The target was a bacterial MIP18 family-like domain-containing protein.

Target sequence: MLDERTIERVKREIYDALRSVDDPELGVNLVDLGLIYGIQLTPDGFVTIRMTLTTPGCPMHESLADGVGAALAHIPELMGGEIELVWEPRWTPERLTPEGRRLLGLA

Starting nanobody (VHH), numbered sequentially along the chain: QVQLQESGGGLVQPGGSLRLSCAASGFTIRNYLMSWVRQAPGEGREWVSSIEAGTGETYYADSVKGRFTIARDNVKNTLYLLMDSLKSDDTAVYYCARLSMSGLRFEFSWGQGTQVTVSS

Structure prediction before any mutation:
């Protein structure tokens, strides 16, 4: 069972790992697109990543979920997890980070 | 029941080579992303390499590129790590791992590890 200090460290590592996962349409990482709404990690090593998509009709899953799982494969405290797709609050370009705007050429 | 059994670790001199194996049972590796992860004494775990066992596509950490080769044998249901040009900072326990995906869910299965020691 993970203690609170370990949980907080691992959540930061998860967040950082998600910077290596790009949205397949836009080619910008999930964090800088503002797609990550929350990360929850249980003491038994299960993570829930609350996130959304820029295009609701996109079949998100096969490449995106594979990419997320692969990015988290090097965090050995993790026993598994899930992506929780949410649609509220709705994503808008105002959720882009400054780096996300720069990468998309909108700065 | 999913089992991963690493073997092939040992003591080796700097510049030497080792071949690690991970025998898988209870599942067919060709359907999964398979990985090697290592942990040096007193340190956190470090990802080493991954392979999509179905397609053969490979991935490496910068620290091992050019020196390590991940491979698999889908017939023997076995994952390999060929380590060349070993350095003292490669000393670690090496773990084999499986990533399982089902829709939006993923799960990791870990082996028990095999010790690699690089010393003169």
């Amino acid at each position: 069972m993970l203690d609170e200090r370990t949980i907080e460290r691992v959540k930061r590592e998860i967040y950082d790992a998600l910077r290596s996962v790009d949205d397949p349409e836009l080619g910008v990482n999930l964090v800088d697109l503002g797609l990550i709404y929350g990360i929850q990690l249980t003491p038994d090593g299960f993570v829930t990543i609350r996130m959304t998509l820029t295009t609701p009709g996109c079949p998100m899953h096969e490449s995106l979920a594979d990419g997320v799982g692969a990015a988290l494969a090097h965090i050995p405290e993790l026993m598994g997890g899930e992506i929780e797709l949410v649609w509220e609050p709705r994503w808008t370009p105002e959720r882009l980070t400054p780096e996300g705007r720069r990468l998309l050429g909108l700065a | 029941q999913v089992q991963l059994q690493e073997s092939g670790g040992g003591l080796v001199q700097p510049g030497g080579s080792l071949r690690l194996s991970c025998a898988a049972s209870g599942f067919t590796i060709r359907n999964y992303l398979m990985s090697w992860v290592r942990q040096a004494p007193g340190e956190g775990r470090e990802w080493v390499s991954s392979i999509e066992a179905g397609t053969g596509e490979t991935y490496y950490a910068d620290s091992v590129k050019g020196r390590f080769t991940i491979a698999r044998d889908n017939v023997k249901n076995t994952l390999y790590l060929l380590m060349d040009s070993l350095k003292s900072d490669d000393t670690a326990v090496y773990y084999c791992a499986r990533l399982s995906m089902s829709g939006l869910r993923f799960e990791f299965s870990w082996g028990q590890g095999t010790q690699v020691t690089v010393s003169s």

All structures and outcomes were computed rather than measured, with the effect of each mutation inferred from the predicted interface.

F106N, in the binder's CDR3, was predicted to be strongly deleterious relative to the starting design. F106 had lain against target V47, helix residues G69 and L72, and strand residues G80 to E82, with a main-chain hydrogen bond to G81. With asparagine, the complex could not be modelled reliably. A small polar amide probably could not replace the ring between helix and strand, and the starting sequence remained the working design.

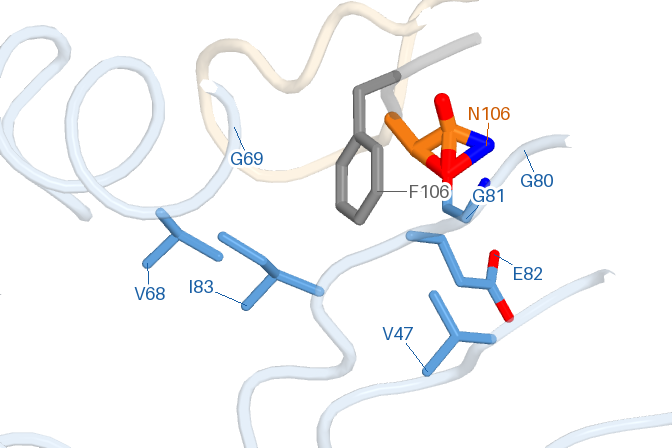
F106N, with the old side chain in gray, the new one in orange and target residues, including V47, G69 and G81, in blue. Only one of the repeated predictions is pictured each time, with dashes for its possible hydrogen bonds; a bond that most other predictions lack is treated as absent in the text.

F108N, two residues along CDR3, was predicted to bind worse. The phenylalanine had covered target L72, A73, L78, M79 and G80, where the helix gives way to a loop, and its backbone had hydrogen-bonded to that of M79. The variant had no dependable binding geometry, suggesting that this largely nonpolar patch was poorly served by an amide.

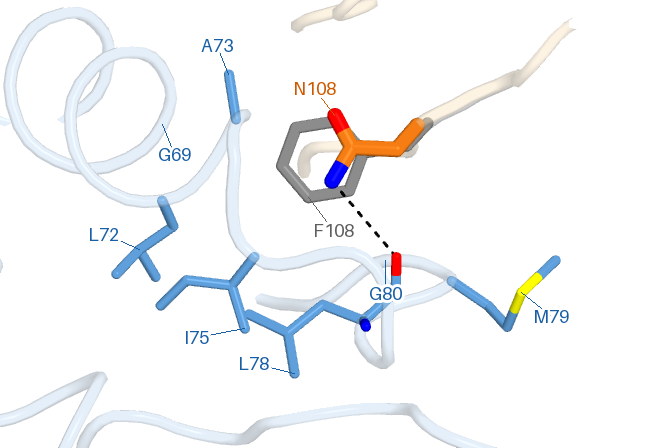
F108N beside target L72, A73, L78 and M79.

The calculation strongly disfavored F108E. In place of the ring's contacts with target L72, A73 and L78 to G80, it gave no trustworthy placement of the binder. Burying a carboxylate against nonpolar side chains and backbone carbonyls is costly, which may explain why glutamate fared so poorly. F108 was kept.

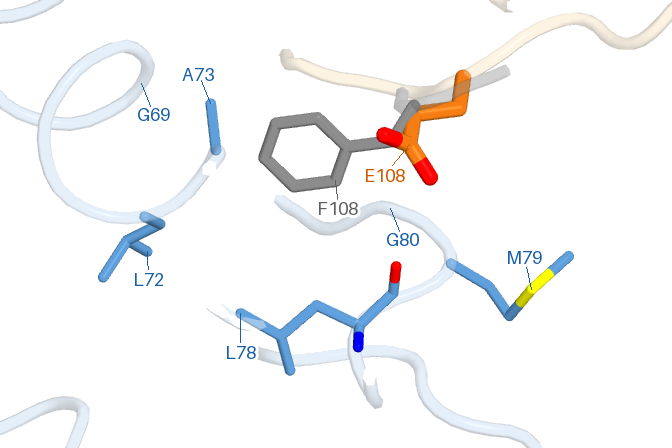
F108E with target L72, A73 and L78 to G80.

L99N, near the start of CDR3, was predicted to be severely damaging. The leucine had rested on G69 of the target helix, whereas the asparagine variant could not be placed with confidence. Glycine leaves a flat spot on a helix that a nonpolar side chain can cover closely, so this modest-looking contact may have mattered a good deal. L99 might also have supported the shape of CDR3.

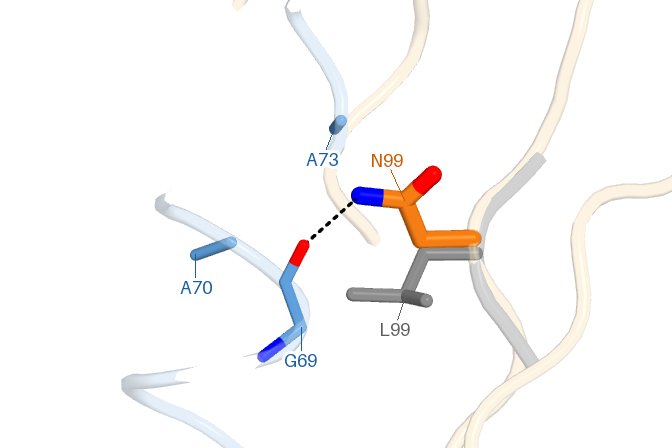
L99N facing target G69, A70 and A73.

L104V, also in CDR3, was predicted to be neutral. Leucine had touched target strand residues I83 and L85 and formed a main-chain hydrogen bond with I83. The shorter valine no longer reached L85 but preserved both interactions with I83. The L85 contact therefore seemed dispensable, and the working design stayed as it was.

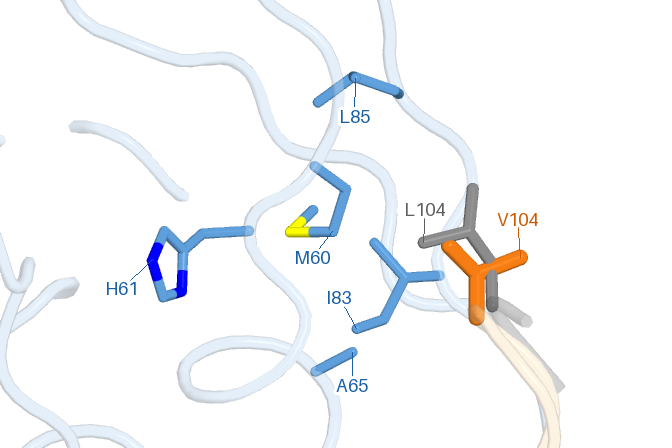
L104V near target M60, I83 and L85.

A larger residue at the same site, L104F, was predicted to be tolerated, without gain. The ring retained the contacts with target I83 and L85, including the backbone hydrogen bond, and also reached M60. With smaller and larger hydrophobic residues performing alike, the backbone pairing probably mattered more here than side-chain size. Leucine was retained.

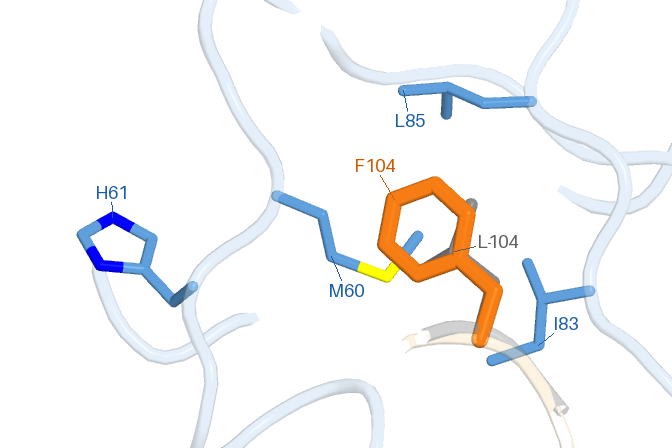
L104F among target M60, H61, I83 and L85.

The CDR3 mutation E107Y left predicted binding essentially unchanged. Glutamate had only grazed target M79 and G80, while tyrosine settled against target F46. Neither removing the charge nor adding an aromatic contact brought a net benefit, as might be expected of a side chain pointing away from the patch held by its two neighbors. It was not adopted.

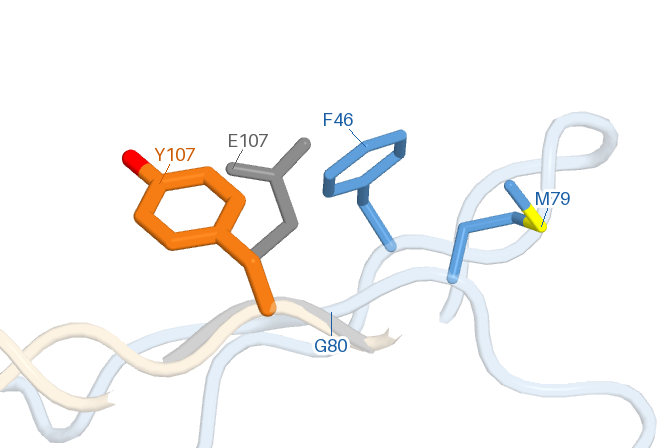
E107Y alongside target F46, M79 and G80.

S35A, at the end of CDR1, was predicted to be deleterious. Serine had made only marginal contact with target A73, and alanine made no consistent contact with the target. So small a change at the interface did not explain the result, and S35 stayed.

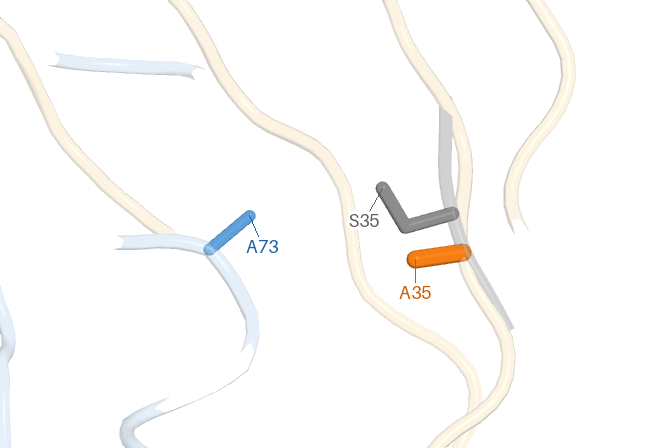
S35A opposite target A73.

E52R, in CDR2, was predicted to be beneficial. Glutamate had had no stable partner on the target, but arginine formed a salt bridge with D66 on the target helix. The charge reversal plausibly helped both by removing an acid from the vicinity of another acid and by supplying a long, positive side chain able to reach it. This variant became the working design.

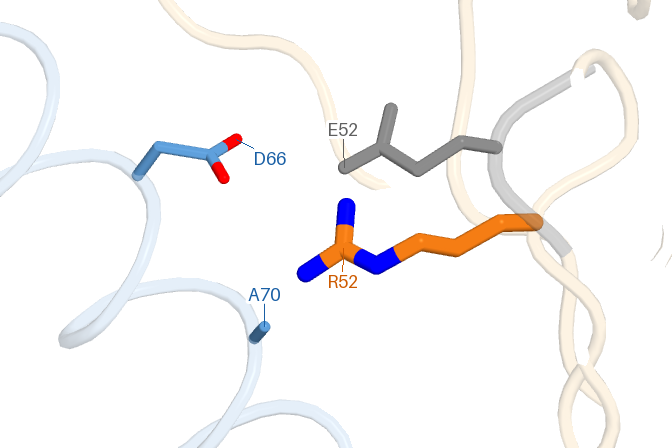
E52R with target D66 and A70.

On that background, S35F was predicted to be neutral. Phenylalanine made fuller contact with target A73, which serine had merely brushed. There was evidently room for a large ring, but any gain from filling it may have been offset by the loss of the hydroxyl. The mutation was not carried forward.

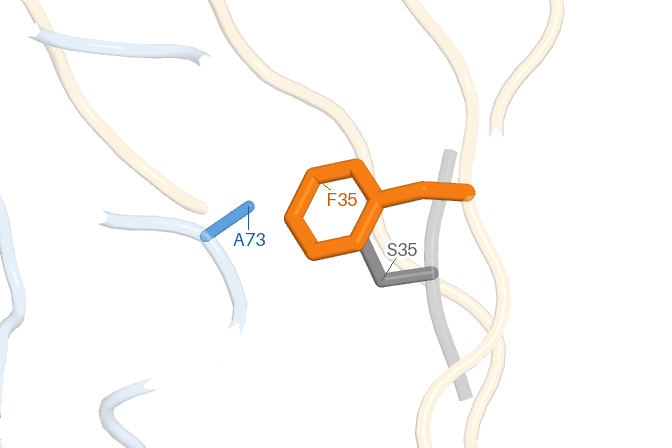
S35F next to target A73.

F108V was predicted to bind about as well as the working design. Valine kept the main-chain hydrogen bond and packing with target M79 but gave up A73, L78 and G80. Elsewhere, binder M101 lost target D66, and binder L104 shifted from target H61 to M60. Set against asparagine and glutamate, albeit tested before E52R, this suggested that nonpolar character mattered more at position 108 than an aromatic ring. F108 remained.

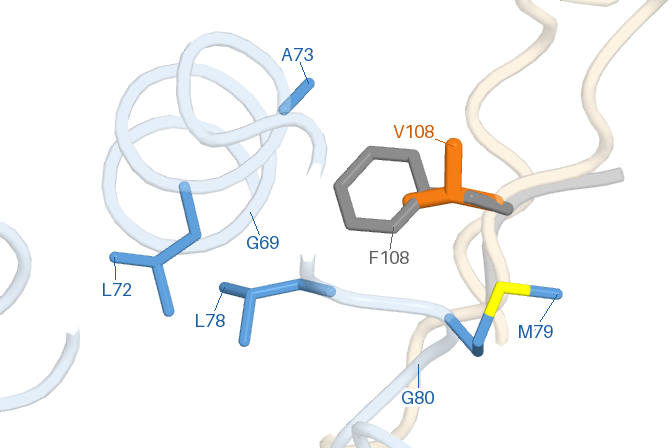
F108V against target A73, L78, M79 and G80.

S35N was disfavored by the calculation. Like serine, asparagine only skimmed target A73, but binder F108 lost its packing against target M79 and G80. The cost may thus have been indirect, through a shift in CDR3. Since alanine had also been unfavorable and phenylalanine tolerated, neither size nor polarity gave a simple rule for position 35.

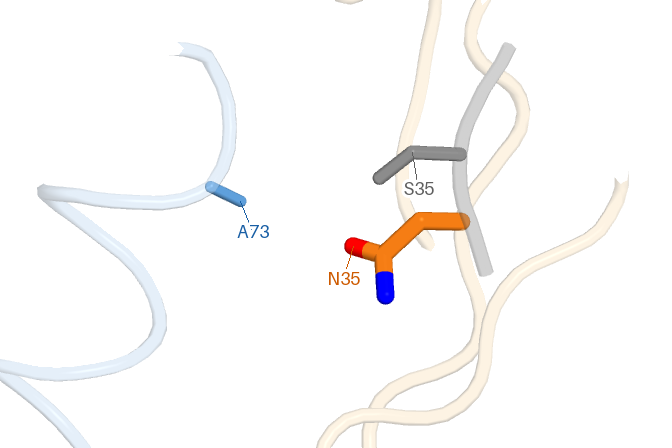
S35N and the nearby target residue A73.

F106Y was predicted to be advantageous. The added hydroxyl hydrogen-bonded to the backbone of target A65, while the ring stayed on V68, G69, L72 and G81 and the main-chain bond to G81 persisted. It gained target I83 and left V47, G80 and E82. Binder R52 also acquired a hydrogen bond to the backbone of target D66, and binder L104 moved from target H61 to M60. Tyrosine appeared to preserve the bulk that asparagine had lacked while adding a polar anchor to the helix. It joined E52R in the working design.

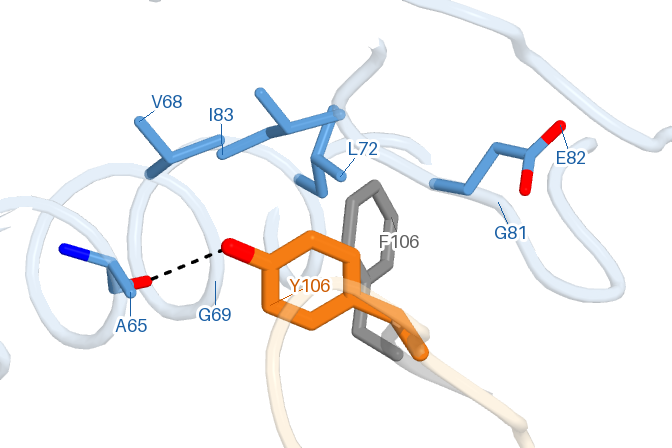
F106Y amid target A65, V68, G69, L72, G81 and I83.

L33T, in CDR1, was predicted to bind better. Leucine had leaned on target A70, whereas threonine only just reached A73. Binder Y59 gained a contact with target H74, and binder R52 lost its hydrogen bond to the backbone of target D66. The smaller residue may have let the neighboring CDR2 surface settle against the end of the helix, since its own contacts did not account for the gain. L33T was carried forward with E52R and F106Y.

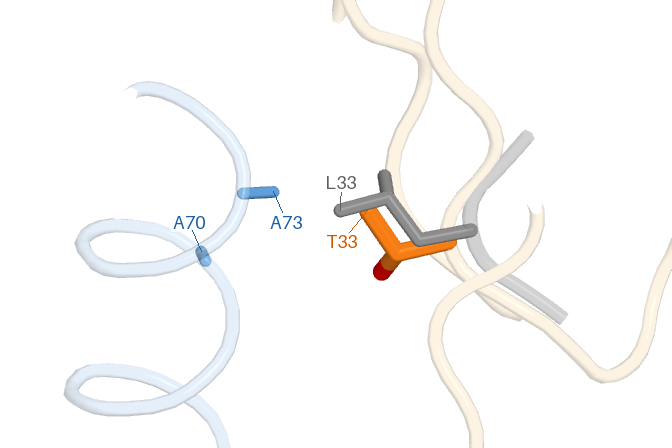
L33T across from target A70 and A73.

F108Y was predicted to be damaging. Tyrosine formed a hydrogen bond to the backbone of target L72 and kept the interactions with L78, M79 and G80, but the ring no longer packed against L72 and A73. Binder L99 picked up a contact with target A73. The new bond apparently did not repay the lost packing and the cost of burying a hydroxyl, in line with the other polar residues tried here. Phenylalanine stayed.

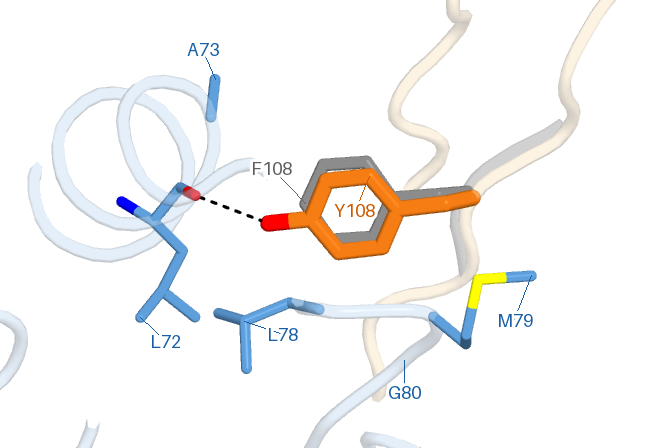
F108Y beside target L72, A73, L78, M79 and G80.

The calculation disfavored R52Q. In the working design at this stage, arginine lay against target A70, and its earlier salt bridge to target D66 was no longer evident. Glutamine, like the original glutamate, found no lasting contact. Arginine's reach, perhaps aided by a looser attraction to D66, seemed to be what both shorter residues lacked, and R52 was kept.

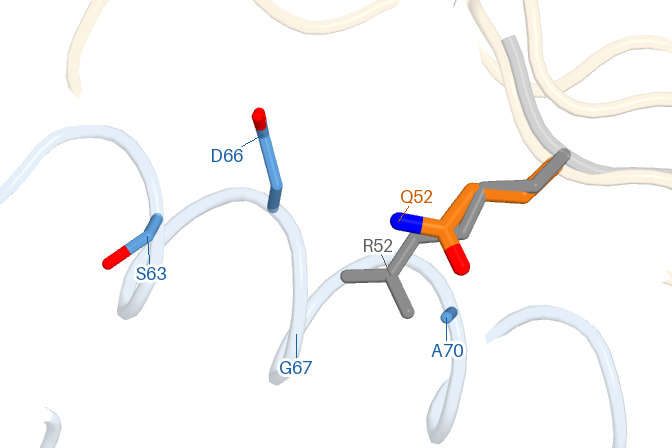
R52Q with target S63, D66, G67 and A70.

T33P was predicted to bind worse. Proline, like threonine, made only glancing contact with target A73, although binder S35 gained a hydrogen bond to the A73 backbone and binder L99 gained packing on the same residue. These additions did not explain the decline. Proline restricts the backbone and lacks an amide hydrogen, so it may have strained CDR1. T33 was retained.

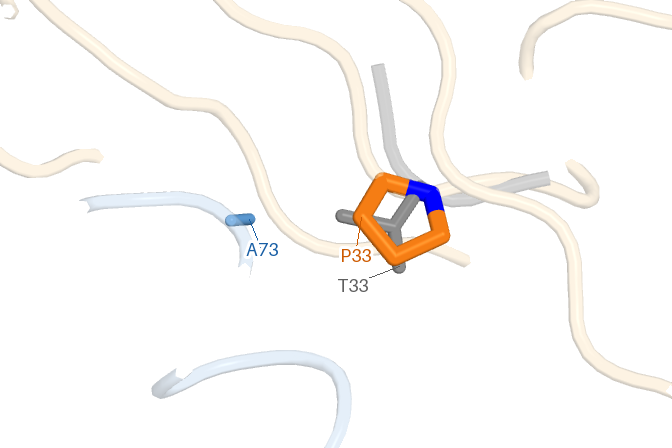
T33P near target A73.

The best design overall was L33T+E52R+F106Y, which was predicted to bind far better than the starting nanobody and had a confidently modelled interface.

Final sequence: QVQLQESGGGLVQPGGSLRLSCAASGFTIRNYTMSWVRQAPGEGREWVSSIRAGTGETYYADSVKGRFTIARDNVKNTLYLLMDSLKSDDTAVYYCARLSMSGLRYEFSWGQGTQVTVSS

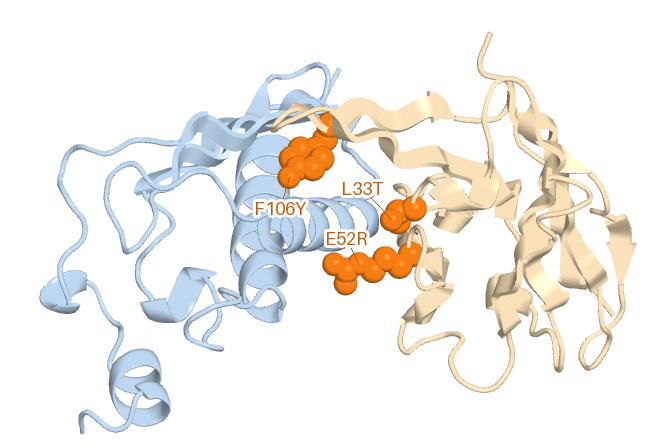
The whole final complex, with the target in pale blue, the binder in pale orange and the side chains of L33T+E52R+F106Y as orange spheres.

Taken together, the predictions favored a binder whose CDR3 paired with the target's strand edge and adjoining loop while covering the nonpolar surface beside the helix. Binder positions 104, 106 and 108 made main-chain hydrogen bonds to target I83, G81 and M79, respectively. Position 106 did best with an aromatic ring, especially tyrosine, whose hydroxyl reached the backbone of target A65. Position 108 called for a nonpolar residue, either phenylalanine or valine, and position 99 favored leucine over asparagine against target G69. Position 104 accepted leucine, valine or phenylalanine.

Around this core, the calculation preferred a long, positive arginine at binder position 52, near target D66 and A70, and threonine over leucine or proline at position 33. The final model also placed binder M101 on target A65 and D66, binder R105 in a salt bridge with target E82, binder W47 and Y59 on target H74, binder V37 and R45 on target P76, and binder W110 on target M79, though none of these was varied. The predictions argued against asparagine at binder positions 99 and 106, polar or acidic groups at 108, glutamate or glutamine at 52, and alanine or asparagine at 35. Extra aromatic contacts from positions 35, 104 and 107 brought no predicted benefit.